Designing a binder for an insertion element IS402-like domain-containing protein

The target is a bacterial insertion element IS402-like domain-containing protein.

Target sequence: MTRKAYDTDLTDQEWAHLESYFSKHRTYKWSKRELVNATLYITKTGCQWRMLPHDFPPYPTVWSFFRRAKESGLWDTILTELVKKSD

Starting minibinder sequence: SRLFIFFLLLFLGANFRIIGADSDDSDDESDMSALRAMRKNAKKSKKEMRKFLRKKFPDFSDKKIDKIVKKIVKFLQ

Folding the sequences together gives this model.
Amino acid sequence: MTRKAYDTDLTDQEWAHLESYFSKHRTYKWSKRELVNATLYITKTGCQWRMLPHDFPPYPTVWSFFRRAKESGLWDTILTELVKKSD
Amino acid sequence: SRLFIFFLLLFLGANFRIIGADSDDSDDESDMSALRAMRKNAKKSKKEMRKFLRKKFPDFSDKKIDKIVKKIVKFLQ
């Protein structure tokens, strides 16, 4: 079932730039791309985690994913690399 | 690049404190309270965003920083 497309969804090109920062082994039930899509939706809209549309992964899973990446410094790493490319 | 703006906002929401942020949010909501506060008070948030961007990216010109701030405000609307 194809879910509704949101304007915050990553394009294939955008995901290709990000993919290497996330685990390449499929050890999780949920796609890393979908976890990032949900995180970007929350970031853009400012909605509560509990209000995440149900066509994304479950909000506790998305929140856990976000927190782990924050604690490991992954969001800062990605931002720093994007600055280099934007020059 | 909207990807840069997305991850900049995500980084701000994860790490940035803004005067007037609601401290009564639950623990699972506190990570994004800064972004909600930025929507409520864009003028104060622009000043704090410029300060942060100058510290984070000292090589950026004031003109480049102002363009980034404008893009952030547009994305939050």
């Amino acid at each position: 079932m194809t879910r509704k497309a949101y304007d915050t969804d990553l394009t294939d090109q955008e995901w290709a730039h990000l993919e290497s920062y996330f685990s390449k082994h499929r050890t999780y039930k949920w796609s890393k791309r979908e976890l990032v899509n949900a995180t970007l939706y929350i970031t853009k809209t400012g909605c509560q985690w509990r209000m995440l549309p149900h066509d994304f992964p479950p909000y506790p899973t998305v929140w856990s994913f976000f927190r782990r990446a924050k604690e490991s410094g992954l969001w800062d790493t990605i931002l720093t690399e994007l600055v280099k490319k934007s020059d | 690049s909207r990807l840069f703006i997305f991850f900049l906002l995500l980084f701000l929401g994860a790490n940035f404190r803004i005067i007037g942020a609601d401290s009564d949010d639950s623990d699972d909501e506190s990570d994004m309270s800064a972004l909600r506060a930025m929507r409520k008070n864009a003028k104060k948030s622009k000043k704090e965003m410029r300060k942060f961007l100058r510290k984070k990216f000292p090589d950026f010109s004031d003109k480049k920083i102002d363009k980034i701030v404008k893009k952030i405000v547009k994305f939050l609307q």

All structures and binding outcomes here are computed predictions, and none has been measured.

The first mutant carries F7R and F57Y. Binder F7 rests against target L18, W75, I78 and L82, and binder F57 against target L79 and V83. Would these mutations disrupt binding? Yes, predicted binding suffers, and the starting sequence remains the working design. The mutant has no reliably modelled placement on the target. Putting a charged arginine among hydrophobic side chains is a plausible cause, though F57Y may contribute.

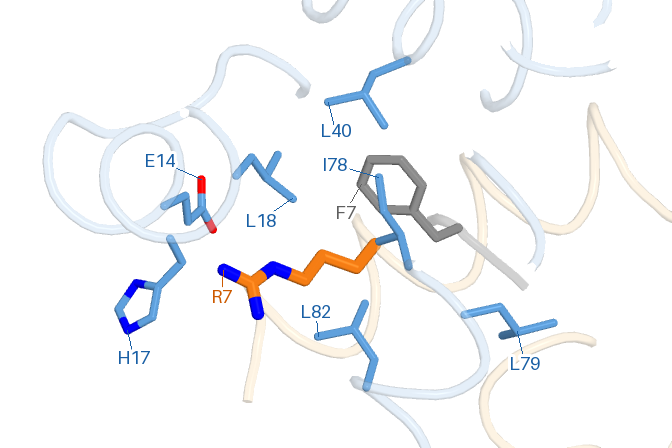
F7R near target L18, I78 and L82, with the old side chain gray, the new one orange and target residues blue. Here and below, any dashes link polar atoms that lie close in one sampled model; only those that persist from model to model count as bonds in the text.

Binder R39 hydrogen bonds to the backbone of target K44 and lies against T45, while binder F75 leans on target K44. Is a mutant with R39N and F75T an improvement? No, it is predicted to be on par, and is not adopted. N39 has no lasting contact, but T75 still touches target K44. Neither original side chain seems essential here.

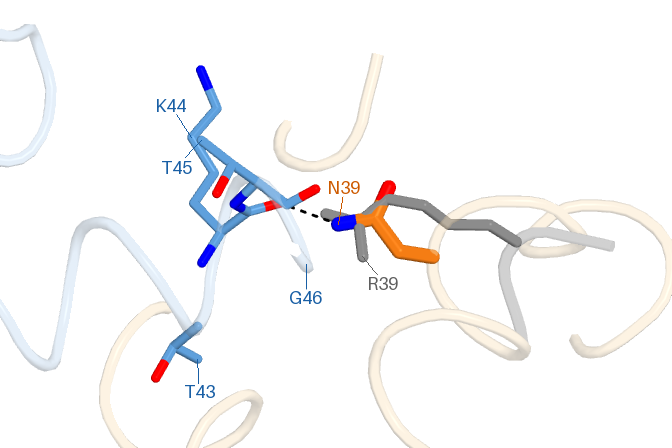
R39N beside target K44 and T45.

Binder K64 forms a salt bridge with target D87, and binder F75 sits against target K44. Do K64E and F75D improve, impair or maintain binding? They likely maintain it, so the working design stands. E64 loses its bridge, while D75 gains a salt bridge and a backbone hydrogen bond with target K44. The changes may cancel, or both sites may matter little.

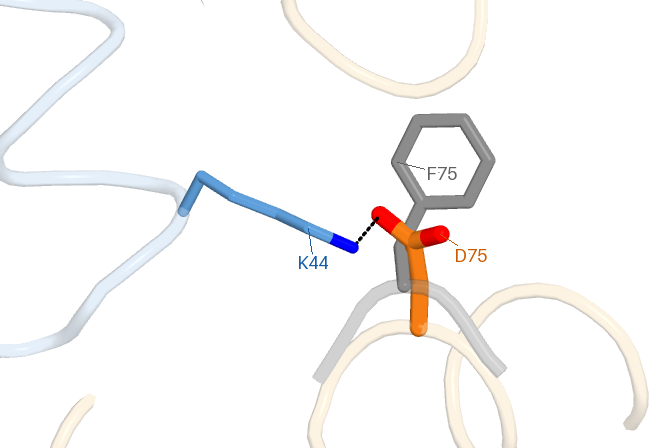
F75D beside target K44.

In the binder's first helix, F6 contacts target T8 and L40, and L8 contacts target L79. Keep or toss F6Q with L8A? Keep: predicted binding improves, and this becomes the working design. Q6 still meets target L40, A8 only grazes L79, and binder L10 gains contact with target T43. Smaller side chains may let the helix settle more comfortably, but neither mutation can be credited alone.

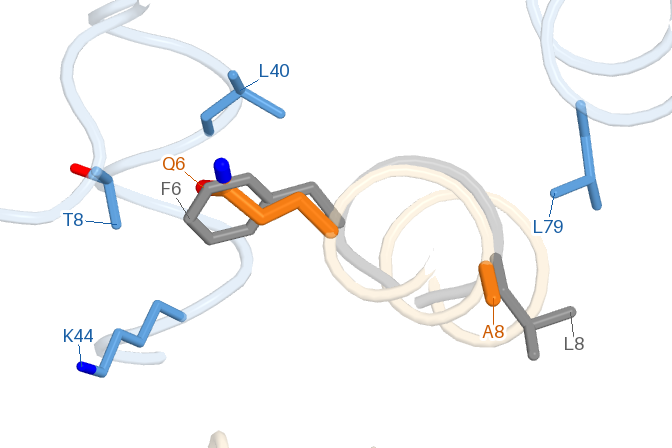
F6Q and L8A with target T8, L40 and L79.

The next mutant combines A14I, D24E, M32P and L35T. Binder A14 touches target F66 and K70, and loop residue D24 has no regular partner. In the second helix, M32 meets target I42 and W49, and L35 meets T43. Would the binder bind better or worse? Better, by prediction, and all four are carried forward.

I14 stays against target F66 and K70, though without alanine's backbone hydrogen bond to K70. E24 remains unengaged, and P32 retains target I42. T35 hydrogen bonds to the backbone of target T43 and touches G46. More hydrophobic bulk at 14 and the new bond at 35 could both help, but their effects are not separated.

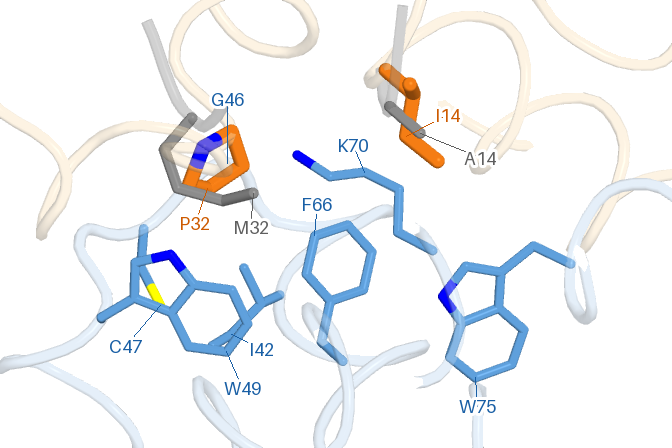
M32P and A14I with target I42, W49, F66 and K70.

Binder L9 lies against target T43, and binder F11 against target L79. Would L9Q with F11Y disrupt binding? Yes, the prediction is poorer, and both are dropped. Q9 adds a hydrogen bond to the backbone of target T43, and Y11 adds one to target D76 while retaining L79. Polar groups give up water when they enter an interface, and these new bonds may not repay that cost.

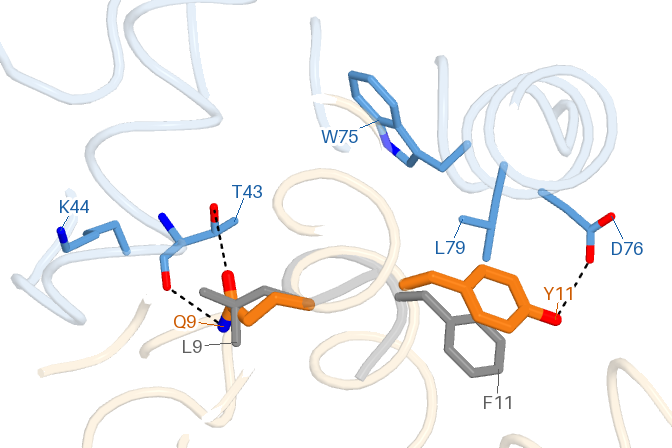
F11Y and L9Q with target T43, D76 and L79.

Binder Q6 now touches target T8 and L40, and binder R39 hydrogen bonds to the backbone of target K44 and T45. Is a mutant with Q6W and R39Y an improvement? No, it is a predicted step backward, and is set aside. W6 extends to target K44 as well, but Y39 has no stable contact, and binder L10 loses target T39. Since R39N was tolerated earlier, losing arginine may not be the whole explanation; the bulky rings could shift the helices.

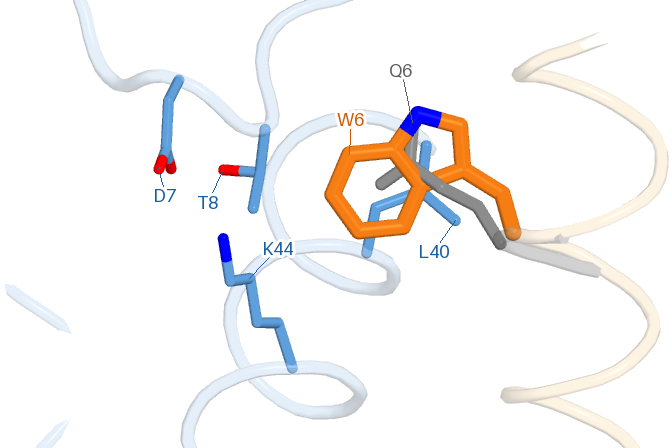
Q6W among target T8, L40 and K44.

Binder L10 contacts target T39, T43, F66 and W75, while binder D31 only brushes target W49. Do L10I and D31V improve, impair or maintain binding? They likely improve it, and both enter the working design. I10 keeps target T43 and W75, and V31 settles against T43 and F66. Binder I14 also gains target W75, and binder D28 gains target W63 and a backbone hydrogen bond to W49. Replacing a charge with a small hydrophobic group beside an aromatic ring plausibly helps, although I10 may share the credit.

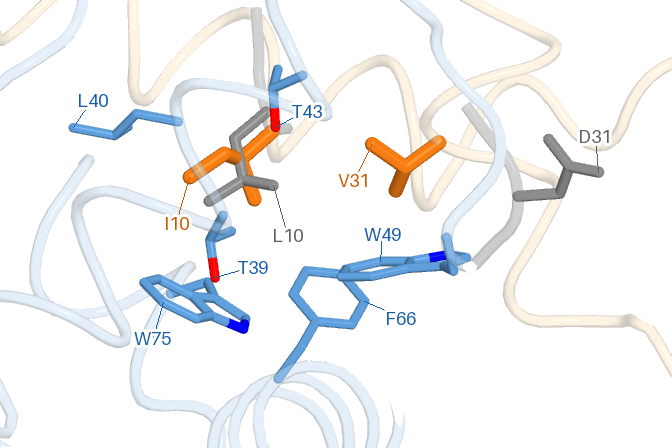
L10I and D31V with target T43, F66 and W75.

Binder F4 covers target L79, L82 and V83. Binder Q6 meets target L40, F11 meets target L79, and M38 has no consistent contact. Keep or toss F4A, Q6H, F11V and M38F together? Either, as predicted binding is about the same, so the working design stays. A4 retains only target L82, and F38 remains unengaged. H6 adds target T8, T43, K44 and a hydrogen bond to the L40 backbone, while V11 touches target W75, D76 and L79. These gains may offset the loss at position 4.

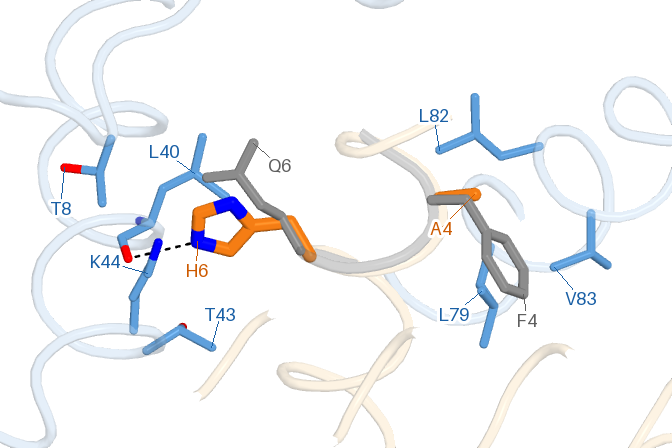
Q6H and F4A with target T8, L40, K44 and L82.

Binder A8 skims target L79, and binder K64 is now only just in reach of target D87. Would the binder bind better or worse after A8G and K64A? Neither: the prediction is similar, and they are not retained. G8 still skims target L79, and A64 has no persistent contact. Apparently there is little to lose at either site.

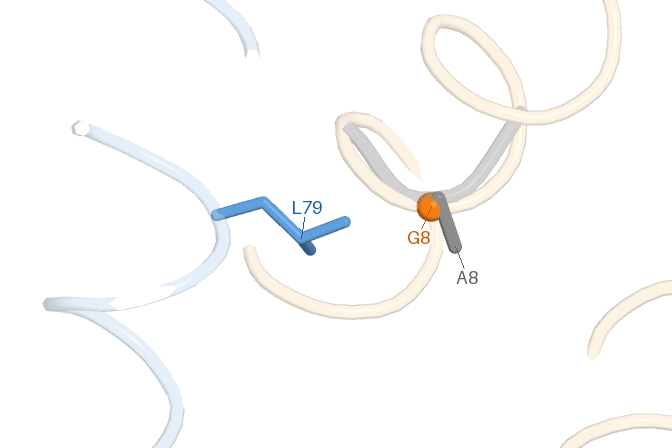
A8G near target L79.

Binder Q6 rests on target L40, and binder K71, in the fourth helix, has no regular target partner. Would Q6L with K71R disrupt binding? No, modelled binding looks undisturbed, and the working design is unchanged. L6 touches the same target leucine, and R71 stays unengaged. Position 6 seems to accept polar and nonpolar side chains of moderate size.

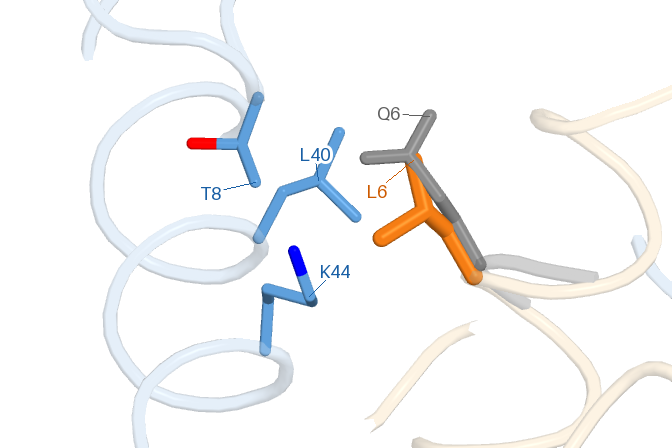
Q6L beside target L40.

Binder R2 hydrogen bonds to the backbone of target D7 and D9 and forms a salt bridge with E14. Binder V31 contacts target T43 and F66. Is a mutant with R2K and V31Q an improvement? No, it is predicted to be level, and is not taken up. K2 keeps only the bond to target D7, and Q31 keeps only target F66. The arginine's polar network may be worth less than it looks, and valine does not appear essential at 31.

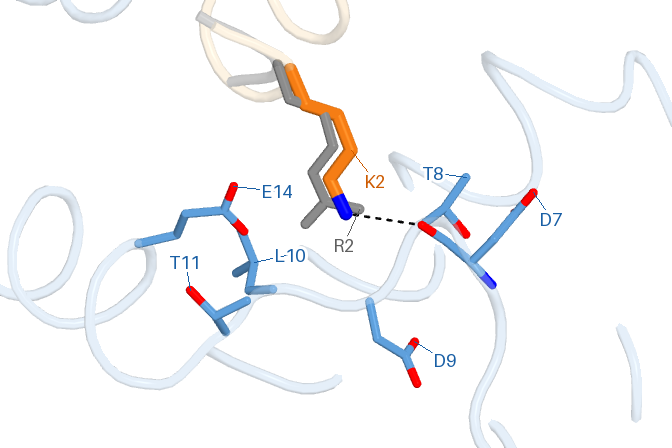
R2K near target D7, D9 and E14.

Binder R2 still engages target D7, D9 and E14, and binder F4 lies across target L79, L82 and V83. Do R2N and F4L improve, impair or maintain binding? They likely improve it, and this mutant becomes the working design. N2 has no sustained contact, L4 holds target L82 and V83, and binder F7 gains target L79. Leucine may leave F7 room to fit more closely, but the contacts do not establish which mutation helps.

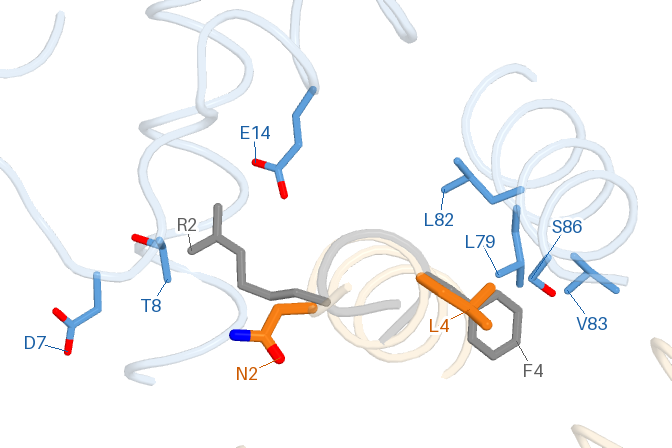
F4L and R2N with target E14, L79, L82 and V83.

Binder D28 touches target W63 and makes a backbone hydrogen bond with W49, while binder K64 pairs with target D87. Keep or toss D28E with K64R? Either, since predicted binding is comparable, and the working design holds. E28 preserves the contacts of aspartate, and R64 keeps the salt bridge while adding a hydrogen bond to target S86. Both conserve charge, which may explain the similar result.

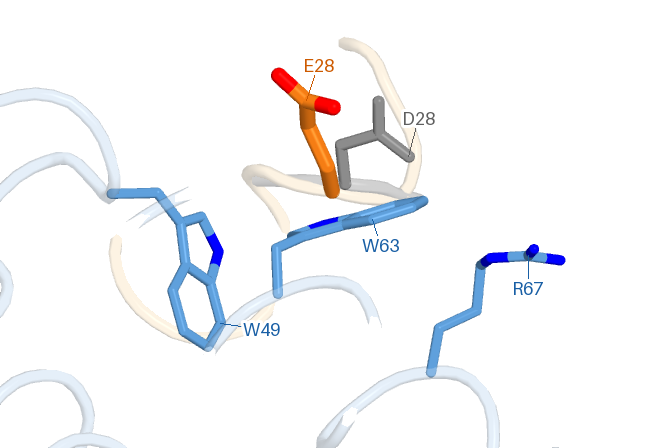
D28E near target W49 and W63.

Another mutant combines D27S, E29A, R39E and K64R. Binder D27 grazes target K70, and binder E29 grazes target Q48 and W49. R39 bonds to the backbone of target K44 and T45, and K64 pairs with target D87. Would the binder bind better or worse? Worse, according to the prediction, so all four are discarded.

S27 and A29 make only glancing contacts, and R64 keeps its bridge. E39 disengages, and binder D28 loses target W49 and W63. Glutamate cannot donate hydrogen bonds to backbone carbonyls as arginine can, but the changes flanking D28 could also be responsible.

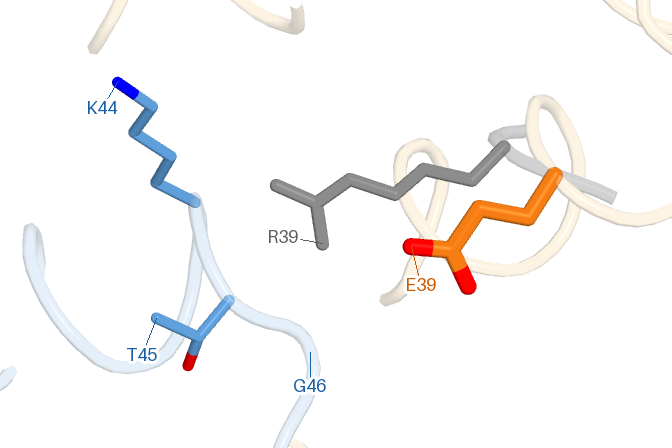
R39E near target K44 and T45.

Binder K40 has no stable target contact, and binder K64 forms its salt bridge with target D87. Would K40R with K64R disrupt binding? No, binding is expected to stay much the same, and neither is adopted. R40 remains unengaged, while R64 keeps the bridge and hydrogen bonds to target S86 and the V83 backbone. These extra bonds at the target's chain end seem to add little.

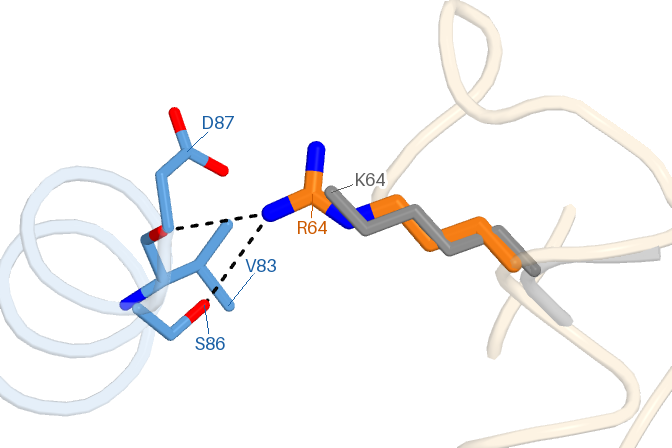
K64R with target V83, S86 and D87.

The best design overall carries R2N, F4L, F6Q, L8A, L10I, A14I, D24E, D31V, M32P and L35T. Its interface is confidently modelled, and its predicted binding is far better than that of the starting design.

Final sequence: SNLLIQFALIFLGINFRIIGADSEDSDDESVPSATRAMRKNAKKSKKEMRKFLRKKFPDFSDKKIDKIVKKIVKFLQ

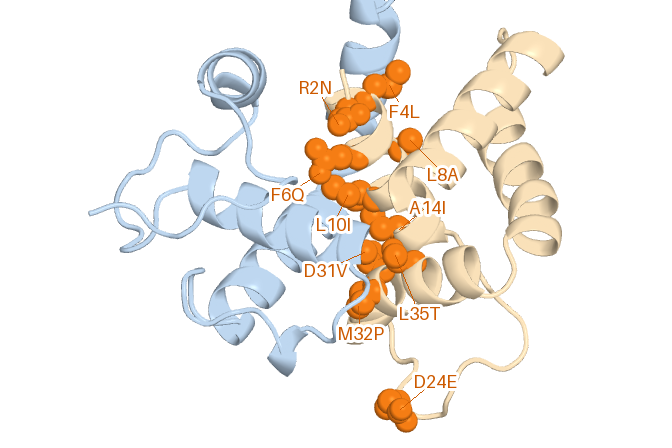
The final complex, with the target pale blue, the binder pale orange and side chains that differ from the start as orange spheres.

The predictions favor a hydrophobic face on the binder's first helix. L3, L4, F7 and F11 cover target L18, W75, I78, L79, L82 and V83, supported by binder F57 and F60. Isoleucines at 10 and 14 continue that face over target T43, F66 and W75. On the second helix, the favored design places compact V31 and P32 against target I42, T43, W49 and F66, with D28 at target W49 and W63. Binder T35, R36 and R39 hydrogen bond to the target backbone from T43 to G46.

The predictions allow a small residue at binder position 8, a medium one at 6, and varied chemistry at 2, 64 and 75. They caution against a charge at 7, added polarity at 9 and 11, tryptophan at 6, and tyrosine or glutamate at 39, although each was tested only alongside other mutations. Overall, they favor well-fitted hydrophobic side chains over extra hydrogen bonds and salt bridges at the rim.